# Reshaping a minibinder against a Ruegeria HPt domain

The target was an HPt domain-containing protein from Ruegeria, and the sequence used may cover just one domain. HPt domains relay phosphoryl groups in bacterial signalling.

Target sequence: MTQTPENIQIYERKLQILRQKFIEGLHTRILTLEQYAIEFRTGENNHEVLDAIRRECHKLAGVAASFGFPDIGSRASEIDTAITSGTMTRDGVSESLEDLMNEMEDLLDNAQTNS

The site was mostly helical, combining the target's N-terminal region with a second stretch near the middle of its chain. The binder was a helical miniprotein of 94 residues.

Starting design: MISEEEVREIAEGLRELAPELGEAFEEAYEVLKSSDGIERLKERQREALEESEGEGNAAMFVLESLALLYYGGYPEEEVFEEIREFVEELKEAQ

Predicted complex (target, then binder):
Amino acid sequence: MTQTPENIQIYERKLQILRQKFIEGLHTRILTLEQYAIEFRTGENNHEVLDAIRRECHKLAGVAASFGFPDIGSRASEIDTAITSGTMTRDGVSESLEDLMNEMEDLLDNAQTNS
Amino acid sequence: MISEEEVREIAEGLRELAPELGEAFEEAYEVLKSSDGIERLKERQREALEESEGEGNAAMFVLESLALLYYGGYPEEEVFEEIREFVEELKEAQ
């Protein structure tokens, strides 16, 4: 199949829509991570919550980089790796997670301002 | 979760536009099901962007981005509605 100029515009428009869906979905991801952060700080037997944080960061790392948000993707990947390897302290996990959520909130704020 | 039947139906619609589009969607879905599927899909997206000097890889990138959104936990109904709309837009453009 030969690509036409019309098809290219369809692809570009669709990619912009998908980027917006990623950005809009950040609100839900922030709420999920906030809940996990609370459970992590207040709970006992935190290994399940820690693994939930890791899984969410793993997913986020994958999609964020693809849509042009490498800082968010890299932070999420660092948290994922640190939890997997056991190299980050409890305070380190909490601090990195707070930084990630702040970066995600900044992205949401900029998207609303720039649209 | 998306059923194998839904995957087949979407791929069939894409094949009506071009066989390579249907194959790309099915391939991305199969890769995504593997234990390292997210990482492999990201690598394929990066390669498609770097190697694309023409229009052909853009469609594949859209389909892989949709699969990645779905695998990343976005609502199934929204992802598949976007796929259906994409297929319909391409059909209308023919």

All structures and effects on binding described here were computed, and none was measured. Each variant was compared with its parent, the best design up to that point.

## 1. E64Q

Binder Glu64, in helix 4, had no assignable partners because the starting design could not be placed reliably on the target. Changing it to glutamine gave a better predicted binder, which became the parent. Gln64 made no consistent contact, so the contacts do not explain the gain, although removing a negative charge may have helped.

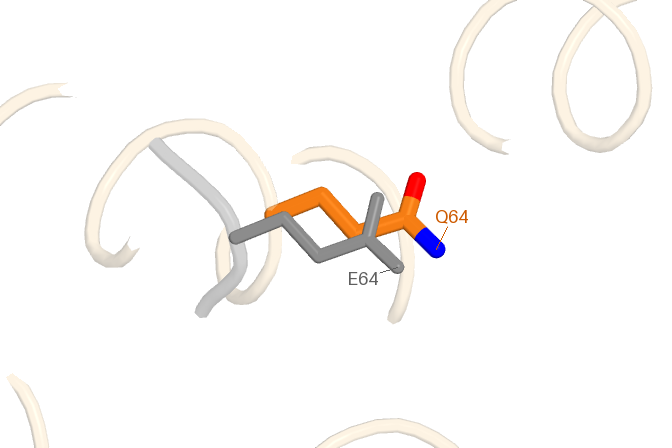
E64Q, with the old side chain in gray and the new in orange; target residues, blue in close-ups, are too distant to appear here. In every panel, a dashed line is a polar contact in that particular model; the description keeps to bonds found in a majority of the models.

## 2. Y74L

Tyr74, in a binder loop, lay against target Lys21 and Phe22 and hydrogen-bonded to the latter's backbone. Leucine left predicted binding about the same, and the parent was kept. Of those contacts it retained only Lys21, suggesting that the ring and hydroxyl were dispensable.

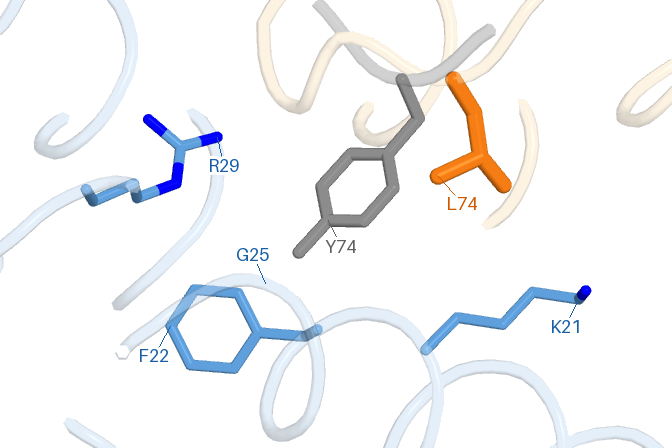
Y74L beside target Lys21, Phe22, Gly25 and Arg29.

## 3. E20D+F61L+E82F

On the binder, Glu20 in helix 2 had no stable partner, Phe61 in helix 4 grazed target Leu15, and Glu82 in helix 5 formed salt bridges with target Lys14 and Lys21. The variant was predicted to bind much like the parent and was set aside. Leu61 settled against target Leu15, and Phe82 against target Lys14, Ile17 and Leu18. Nonpolar packing may have compensated for the lost charge pairs.

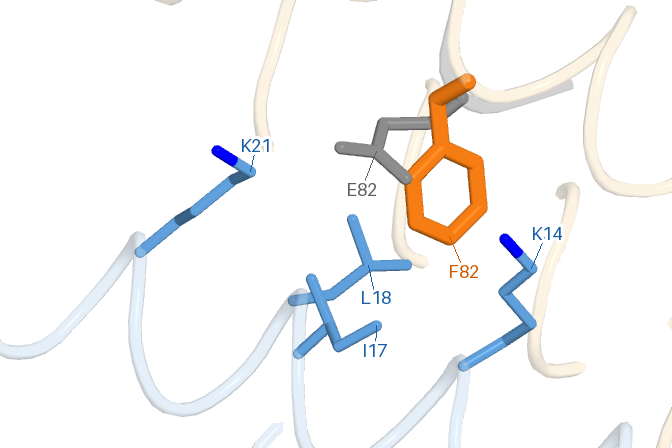
E82F with target Lys14, Ile17, Leu18 and Lys21.

## 4. Q45R+N57E

Binder Gln45 in helix 3 hydrogen-bonded to target Ser66, while binder Asn57 in helix 4 had no regular contact. Together the mutations were predicted to strengthen binding greatly, and both were carried forward.

Arg45 bonded to the backbone of target Ser66 and packed against that residue and Gly68. Glu57 rested on target Tyr11 and Leu15, despite the like charge of nearby Glu12. Arginine's long reach and hydrogen-bond donors plausibly suit the exposed backbone near a helix end, but this variant did not separate the two contributions.

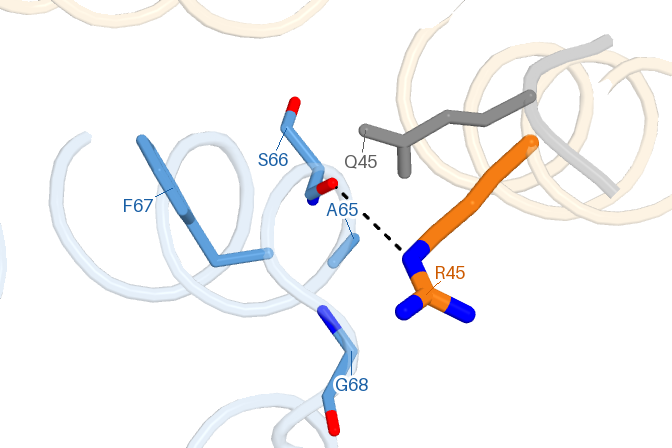
Q45R near target Ala65, Ser66, Phe67 and Gly68, with the old binder superposed on the new pose.

## 5. G54F

Gly54, in a binder loop, lightly touched target Gln3, Ile8 and Tyr11. Phenylalanine made a far poorer predicted binder and was discarded. The ring packed against Gln3 and Ile8, but binder Arg45 lost its backbone bond and its contact with target Gly68, and binder Glu57 left target Leu15. Bulk in this loop, or the loss of glycine's flexibility, probably shifted the wider interface.

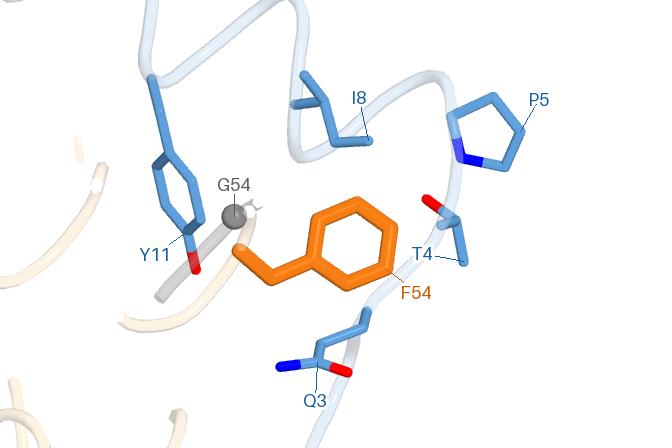
G54F among target Gln3, Thr4, Pro5, Ile8 and Tyr11.

## 6. V31A+E51M+L90V

Binder Val31 in helix 2 and Glu51 in a loop had no persistent partners, whereas Leu90 in helix 5 touched target Asn7, Ile10 and Tyr11. This combination was a better predicted binder and became the parent. Val90 kept only the Tyr11 contact, and neither Ala31 nor Met51 engaged the target. The contacts offer no clear explanation, and no single mutation can take the credit.

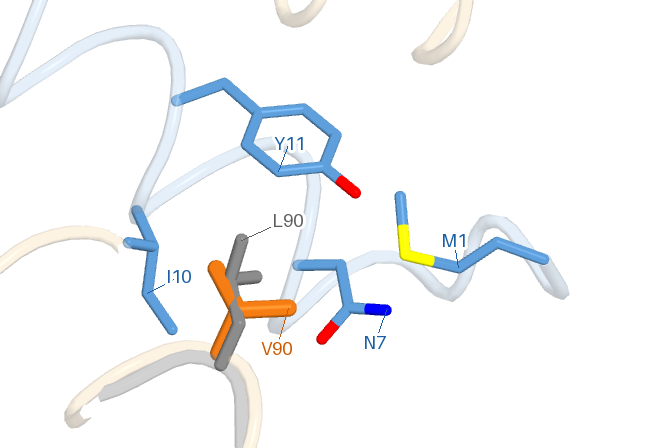
L90V with target Met1, Asn7, Ile10 and Tyr11.

## 7. M60I

Met60, in binder helix 4, leaned on target Leu15. Predicted binding hardly moved with isoleucine, so the parent stayed. Ile60 held the same contact, while binder Leu41 gained one with target Gly62. Either hydrophobic side chain seemed adequate to cover Leu15.

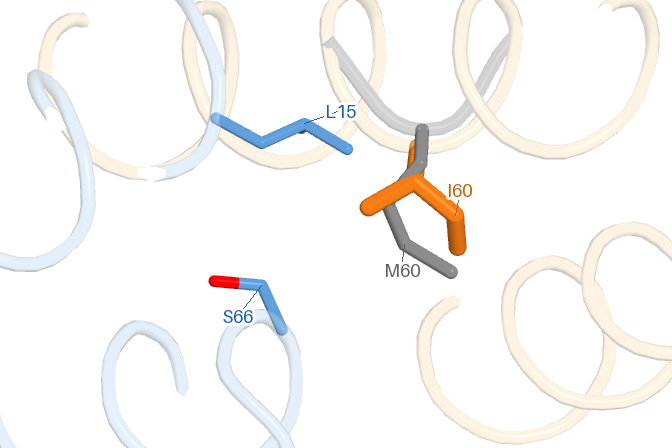
M60I beside target Leu15 and Ser66.

## 8. S65L

Binder Ser65, in helix 4, only brushed target Leu18. Leucine was predicted to weaken binding sharply and was not kept. It did pack against Leu18, but binder Leu41 came away from target Ser66, and binder Tyr71 from target Val63. The hydrogen bond to target Arg29 also moved from the backbone of binder Gly72 to that of Tyr71. The larger side chain may have wedged the surfaces apart.

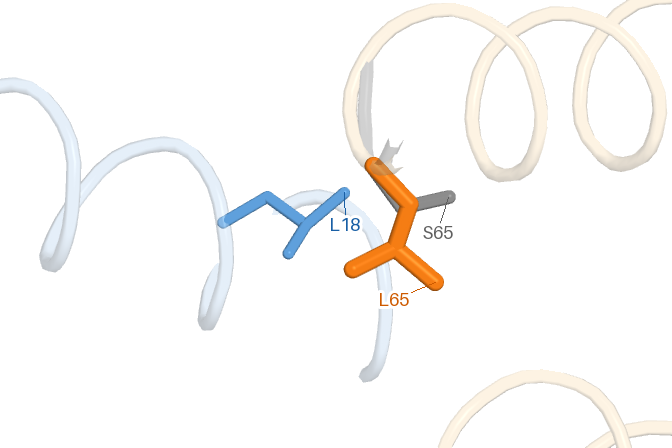
S65L next to target Leu18.

## 9. L17D+E89D+A93E

Leu17 in binder helix 1 grazed target Met1. In binder helix 5, Glu89 touched target Ile10 and paired with Arg13 and Lys14, while Ala93 sat against target Glu6. The variant was a much poorer predicted binder and was dropped.

Asp17 had no stable contact, Asp89 lost the Arg13 salt bridge, and Glu93 packed against target Asn7 and Ile10 with its charge near Glu6. Repulsion there, or replacing a hydrophobic helix residue with aspartate at binder position 17, could have contributed.

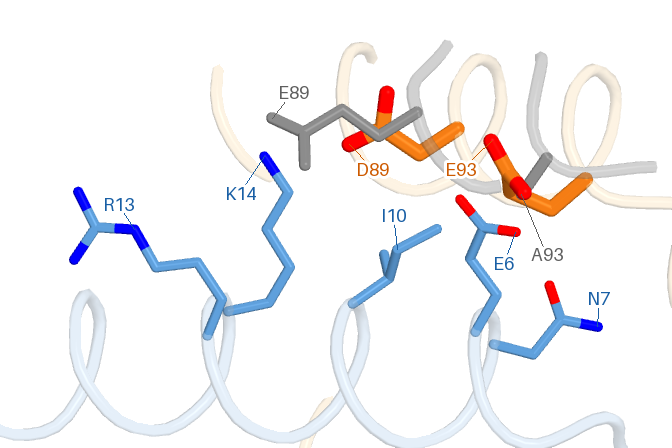
E89D and A93E with target Glu6, Asn7, Ile10, Arg13 and Lys14.

## 10. E53D+Q64R+Y74S

In the binder's loops, Glu53 touched target Ile8, and Tyr74 touched target Lys21 and hydrogen-bonded to Glu24. Binder Gln64 by now bonded to the backbone of target Ser66 and packed against Ser66 and Phe67. Predicted binding was essentially unchanged, leaving the parent in place.

Arg64 reproduced the glutamine's contacts, Asp53 only skimmed the target, and Ser74 bonded to the Lys21 backbone. Binder Arg45 lost its backbone bond, but new packing of binder Leu68 against target Leu18 and Phe22 may have offset the losses.

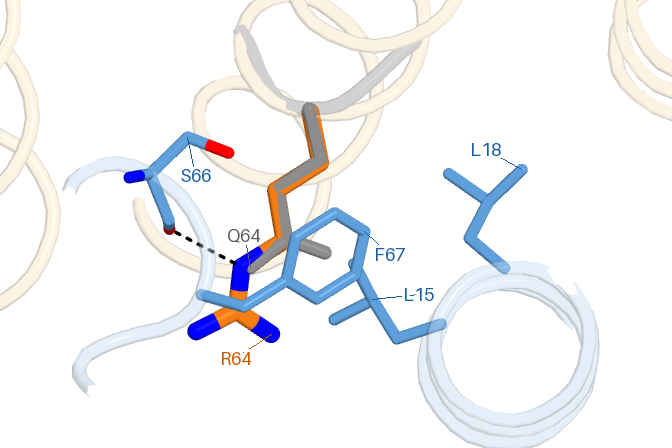
Q64R with target Leu15, Leu18, Ser66 and Phe67.

## 11. L17I+I38N

Binder Leu17 made glancing contact with target Met1, and Ile38 in binder helix 3 covered target Ala61 and Gly62. The pair gave neither a better nor a poorer predicted binder and was not adopted. Ile17 had no regular partner. Asn38 kept the Gly62 contact and bonded to the backbone of target His58, apparently an even trade of packing for a polar interaction.

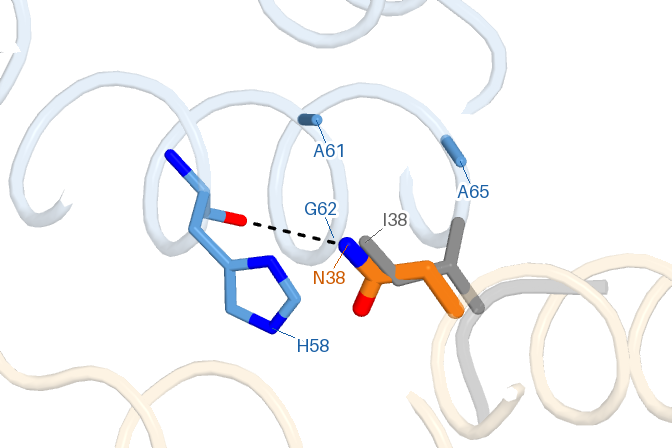
I38N near target His58, Ala61, Gly62 and Ala65.

## 12. E78D

Glu78, in binder helix 5, formed a salt bridge with target Lys21. Shortening it to aspartate made little difference to predicted binding, and the parent was retained. Asp78 scarcely reached the lysine. Either this bridge mattered little, or added packing by binder Ile38 and Leu68 made up for it.

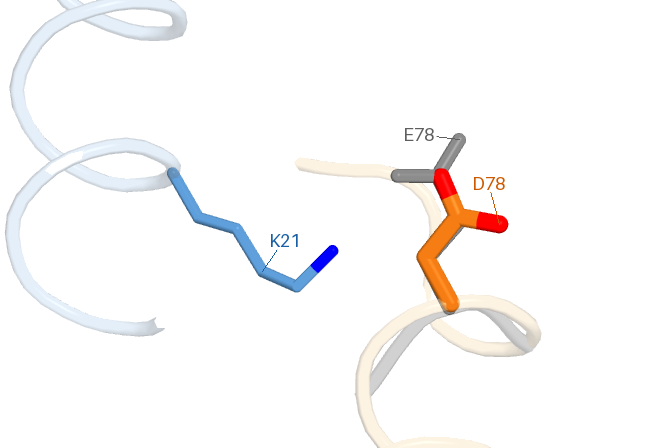
E78D beside target Lys21.

## 13. A18L+K42Q+F86W

Three binder residues changed: Ala18 in a loop touched target Met1, Lys42 in helix 3 touched target Ala65, and Phe86 in helix 5 lay against target Tyr11 and Lys14. The mutations were predicted to weaken binding substantially and were rejected. All three replacements kept those partners, although binder Tyr74 lost its bond to target Glu24. Added bulk may have been awkward, but the contacts do not explain so large a drop.

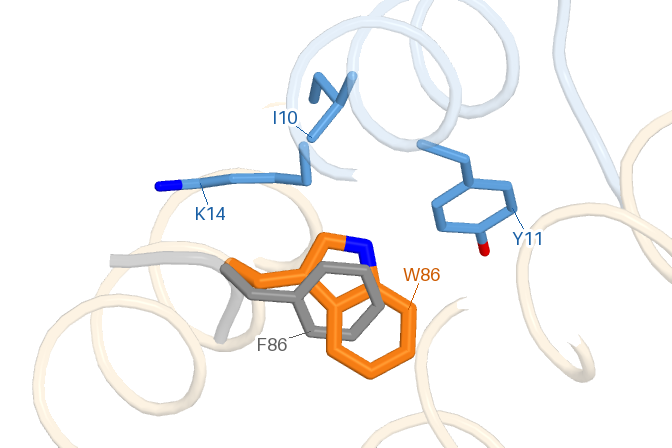
F86W with target Ile10, Tyr11 and Lys14.

## 14. R45E+E57R

Binder Arg45 held target Ser66 and Gly68, while binder Glu57 lay on target Tyr11 and Leu15, close to Glu12. Reversing both charges produced a far poorer predicted binder, which was discarded.

Arg57 gained a salt bridge to Glu12, but Glu45 hardly reached Ser66, and binder Ile38, Leu41 and Lys42 lost their respective contacts with target Ala61, Ser66 and Ala65. Disruption along helix 3 probably outweighed any benefit from the new charge pair.

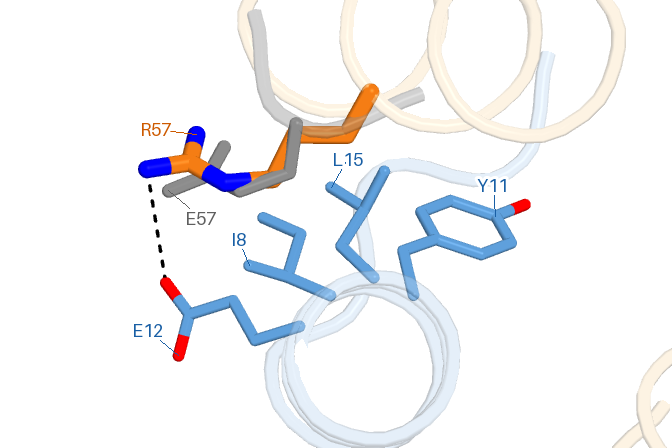
E57R among target Ile8, Tyr11, Glu12 and Leu15.

## 15. R45M

Here binder Arg45, with its backbone bond to target Ser66 and its packing against Gly68, was replaced alone. Methionine was predicted to weaken binding greatly, so arginine stayed. Met45 touched only Ser66, and the same three neighbouring helix 3 contacts disappeared. A long side chain without the charged, hydrogen-bonding tip appeared insufficient.

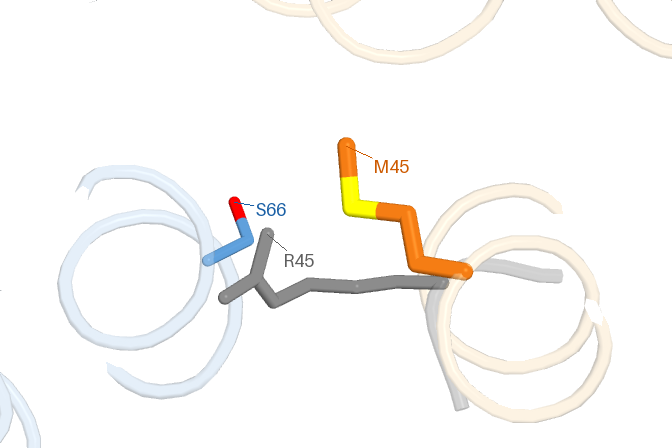
R45M beside target Ser66, with the old binder superposed on the new pose.

## 16. E89D

Binder Glu89 packed against target Ile10 and formed salt bridges with Arg13 and Lys14. With aspartate alone, predicted binding stayed level, and the parent was unchanged. Asp89 gave up only the Arg13 bridge, which therefore seemed dispensable. The decline in variant 9 more likely involved L17D, A93E or the combination of mutations.

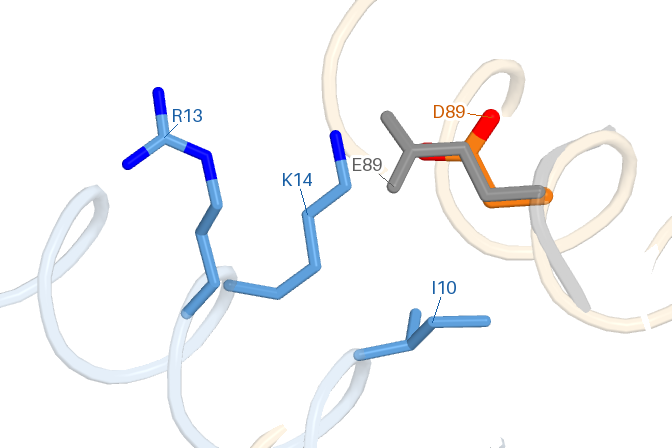
E89D with target Ile10, Arg13 and Lys14.

## 17. L21D+E55Y+L68E

Leu21 in binder helix 2 brushed target Met1. In binder helix 4, Glu55 grazed target Gln3 and Leu68 packed against target Phe67. The result was a far poorer predicted binder and was not retained. It could no longer be placed reliably, so no new contacts could be assigned. Exchanging two leucines for acids may have disrupted hydrophobic packing at the interface or within the binder.

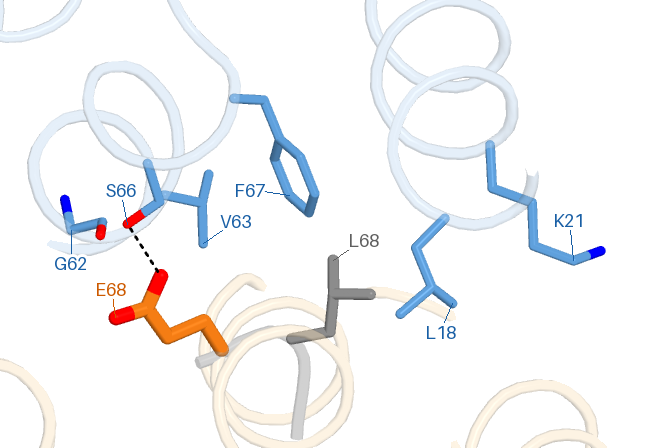
L68E with target Leu18, Lys21, Gly62, Val63, Ser66 and Phe67.

## 18. R45N

Binder Arg45, which reached target Gly68 and the Ser66 backbone, was changed to a short amide. This was predicted to weaken binding markedly, and the parent stood. Asn45 still touched and hydrogen-bonded to Ser66, but the backbone bond and Gly68 contact were gone, and binder Ile38 and Leu41 lost target Ala61 and Ser66. Polarity without arginine's reach and charge seemed inadequate, consistent with the original glutamine.

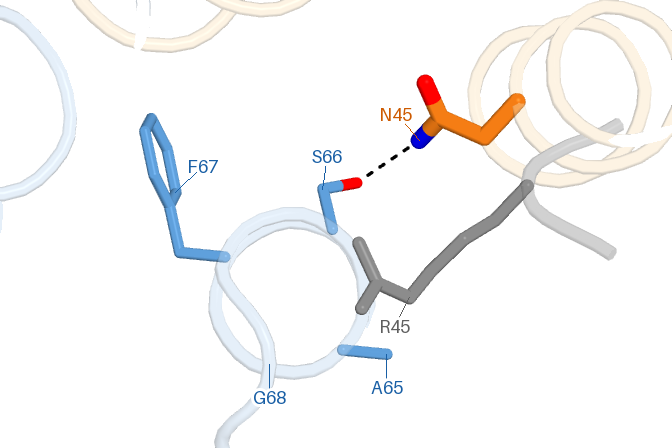
R45N near target Ala65, Ser66, Phe67 and Gly68.

## 19. R45M+G73R+E82I

Binder Arg45 engaged target Ser66 and Gly68, and Gly73 in a binder loop skimmed target Gly25 and Arg29. Binder Glu82 paired with target Lys14 and lay against Ile17 and Lys21. The variant was a much poorer predicted binder and was dropped.

Met45 again touched only Ser66, Arg73 met target Thr28, and Ile82 traded the glutamate's contacts for target Leu18. R45M alone had caused a large predicted loss, so it could account for this one, leaving the other two effects unresolved.

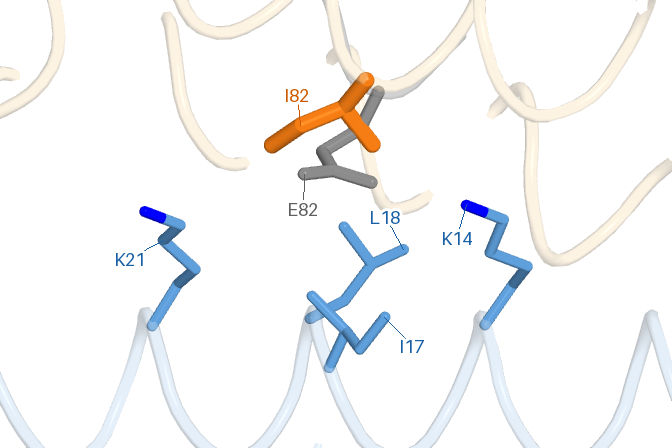
E82I with target Lys14, Ile17, Leu18 and Lys21.

## The final design and what the target wants

The best design was variant 6, carrying V31A+Q45R+E51M+N57E+E64Q+L90V relative to the start. It was a far better predicted binder than the starting design, with a confidently modelled interface.

Final sequence: MISEEEVREIAEGLRELAPELGEAFEEAYEALKSSDGIERLKERRREALEMSEGEGEAAMFVLQSLALLYYGGYPEEEVFEEIREFVEEVKEAQ

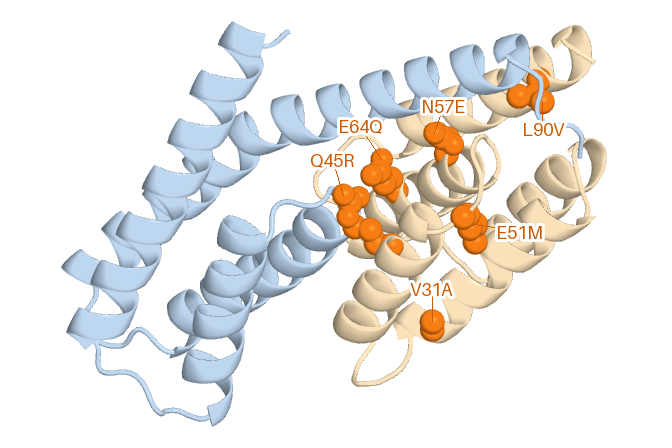
The final complex, with the target in pale blue, the binder in pale orange and side chains that differ from the start as orange spheres.

The predictions most clearly favored arginine at binder position 45, reaching target Ser66 and Gly68. Every replacement tried for it lost the Gly68 contact and disturbed neighbouring helix 3 packing. Its backbone bond was probably only part of the benefit, since variant 10 lost that bond without a net penalty. Nearby, binder position 64 accommodated glutamine or arginine, both able to donate a hydrogen bond to the same target backbone region.

The favored interface also placed nonpolar and aromatic binder residues against the target's helices: Met60 on Leu15, Phe61 on Leu18, Leu68 on Phe67, Tyr71 on Val63, and Phe86 and Val90 on Tyr11. Binder glutamates 78, 82, 85 and 89 faced the basic patch of target Arg13, Lys14 and Lys21, although individual salt bridges could be spared. Binder positions 38, 60 and 74 also tolerated substitution.

The predictions favored keeping binder positions 54 and 65 small, since bulk there gained local contacts at the expense of others. Less certainly, because the mutations came in groups, they argued against acids in place of binder Leu17, Leu21 or Leu68, or at position 93 opposite target Glu6.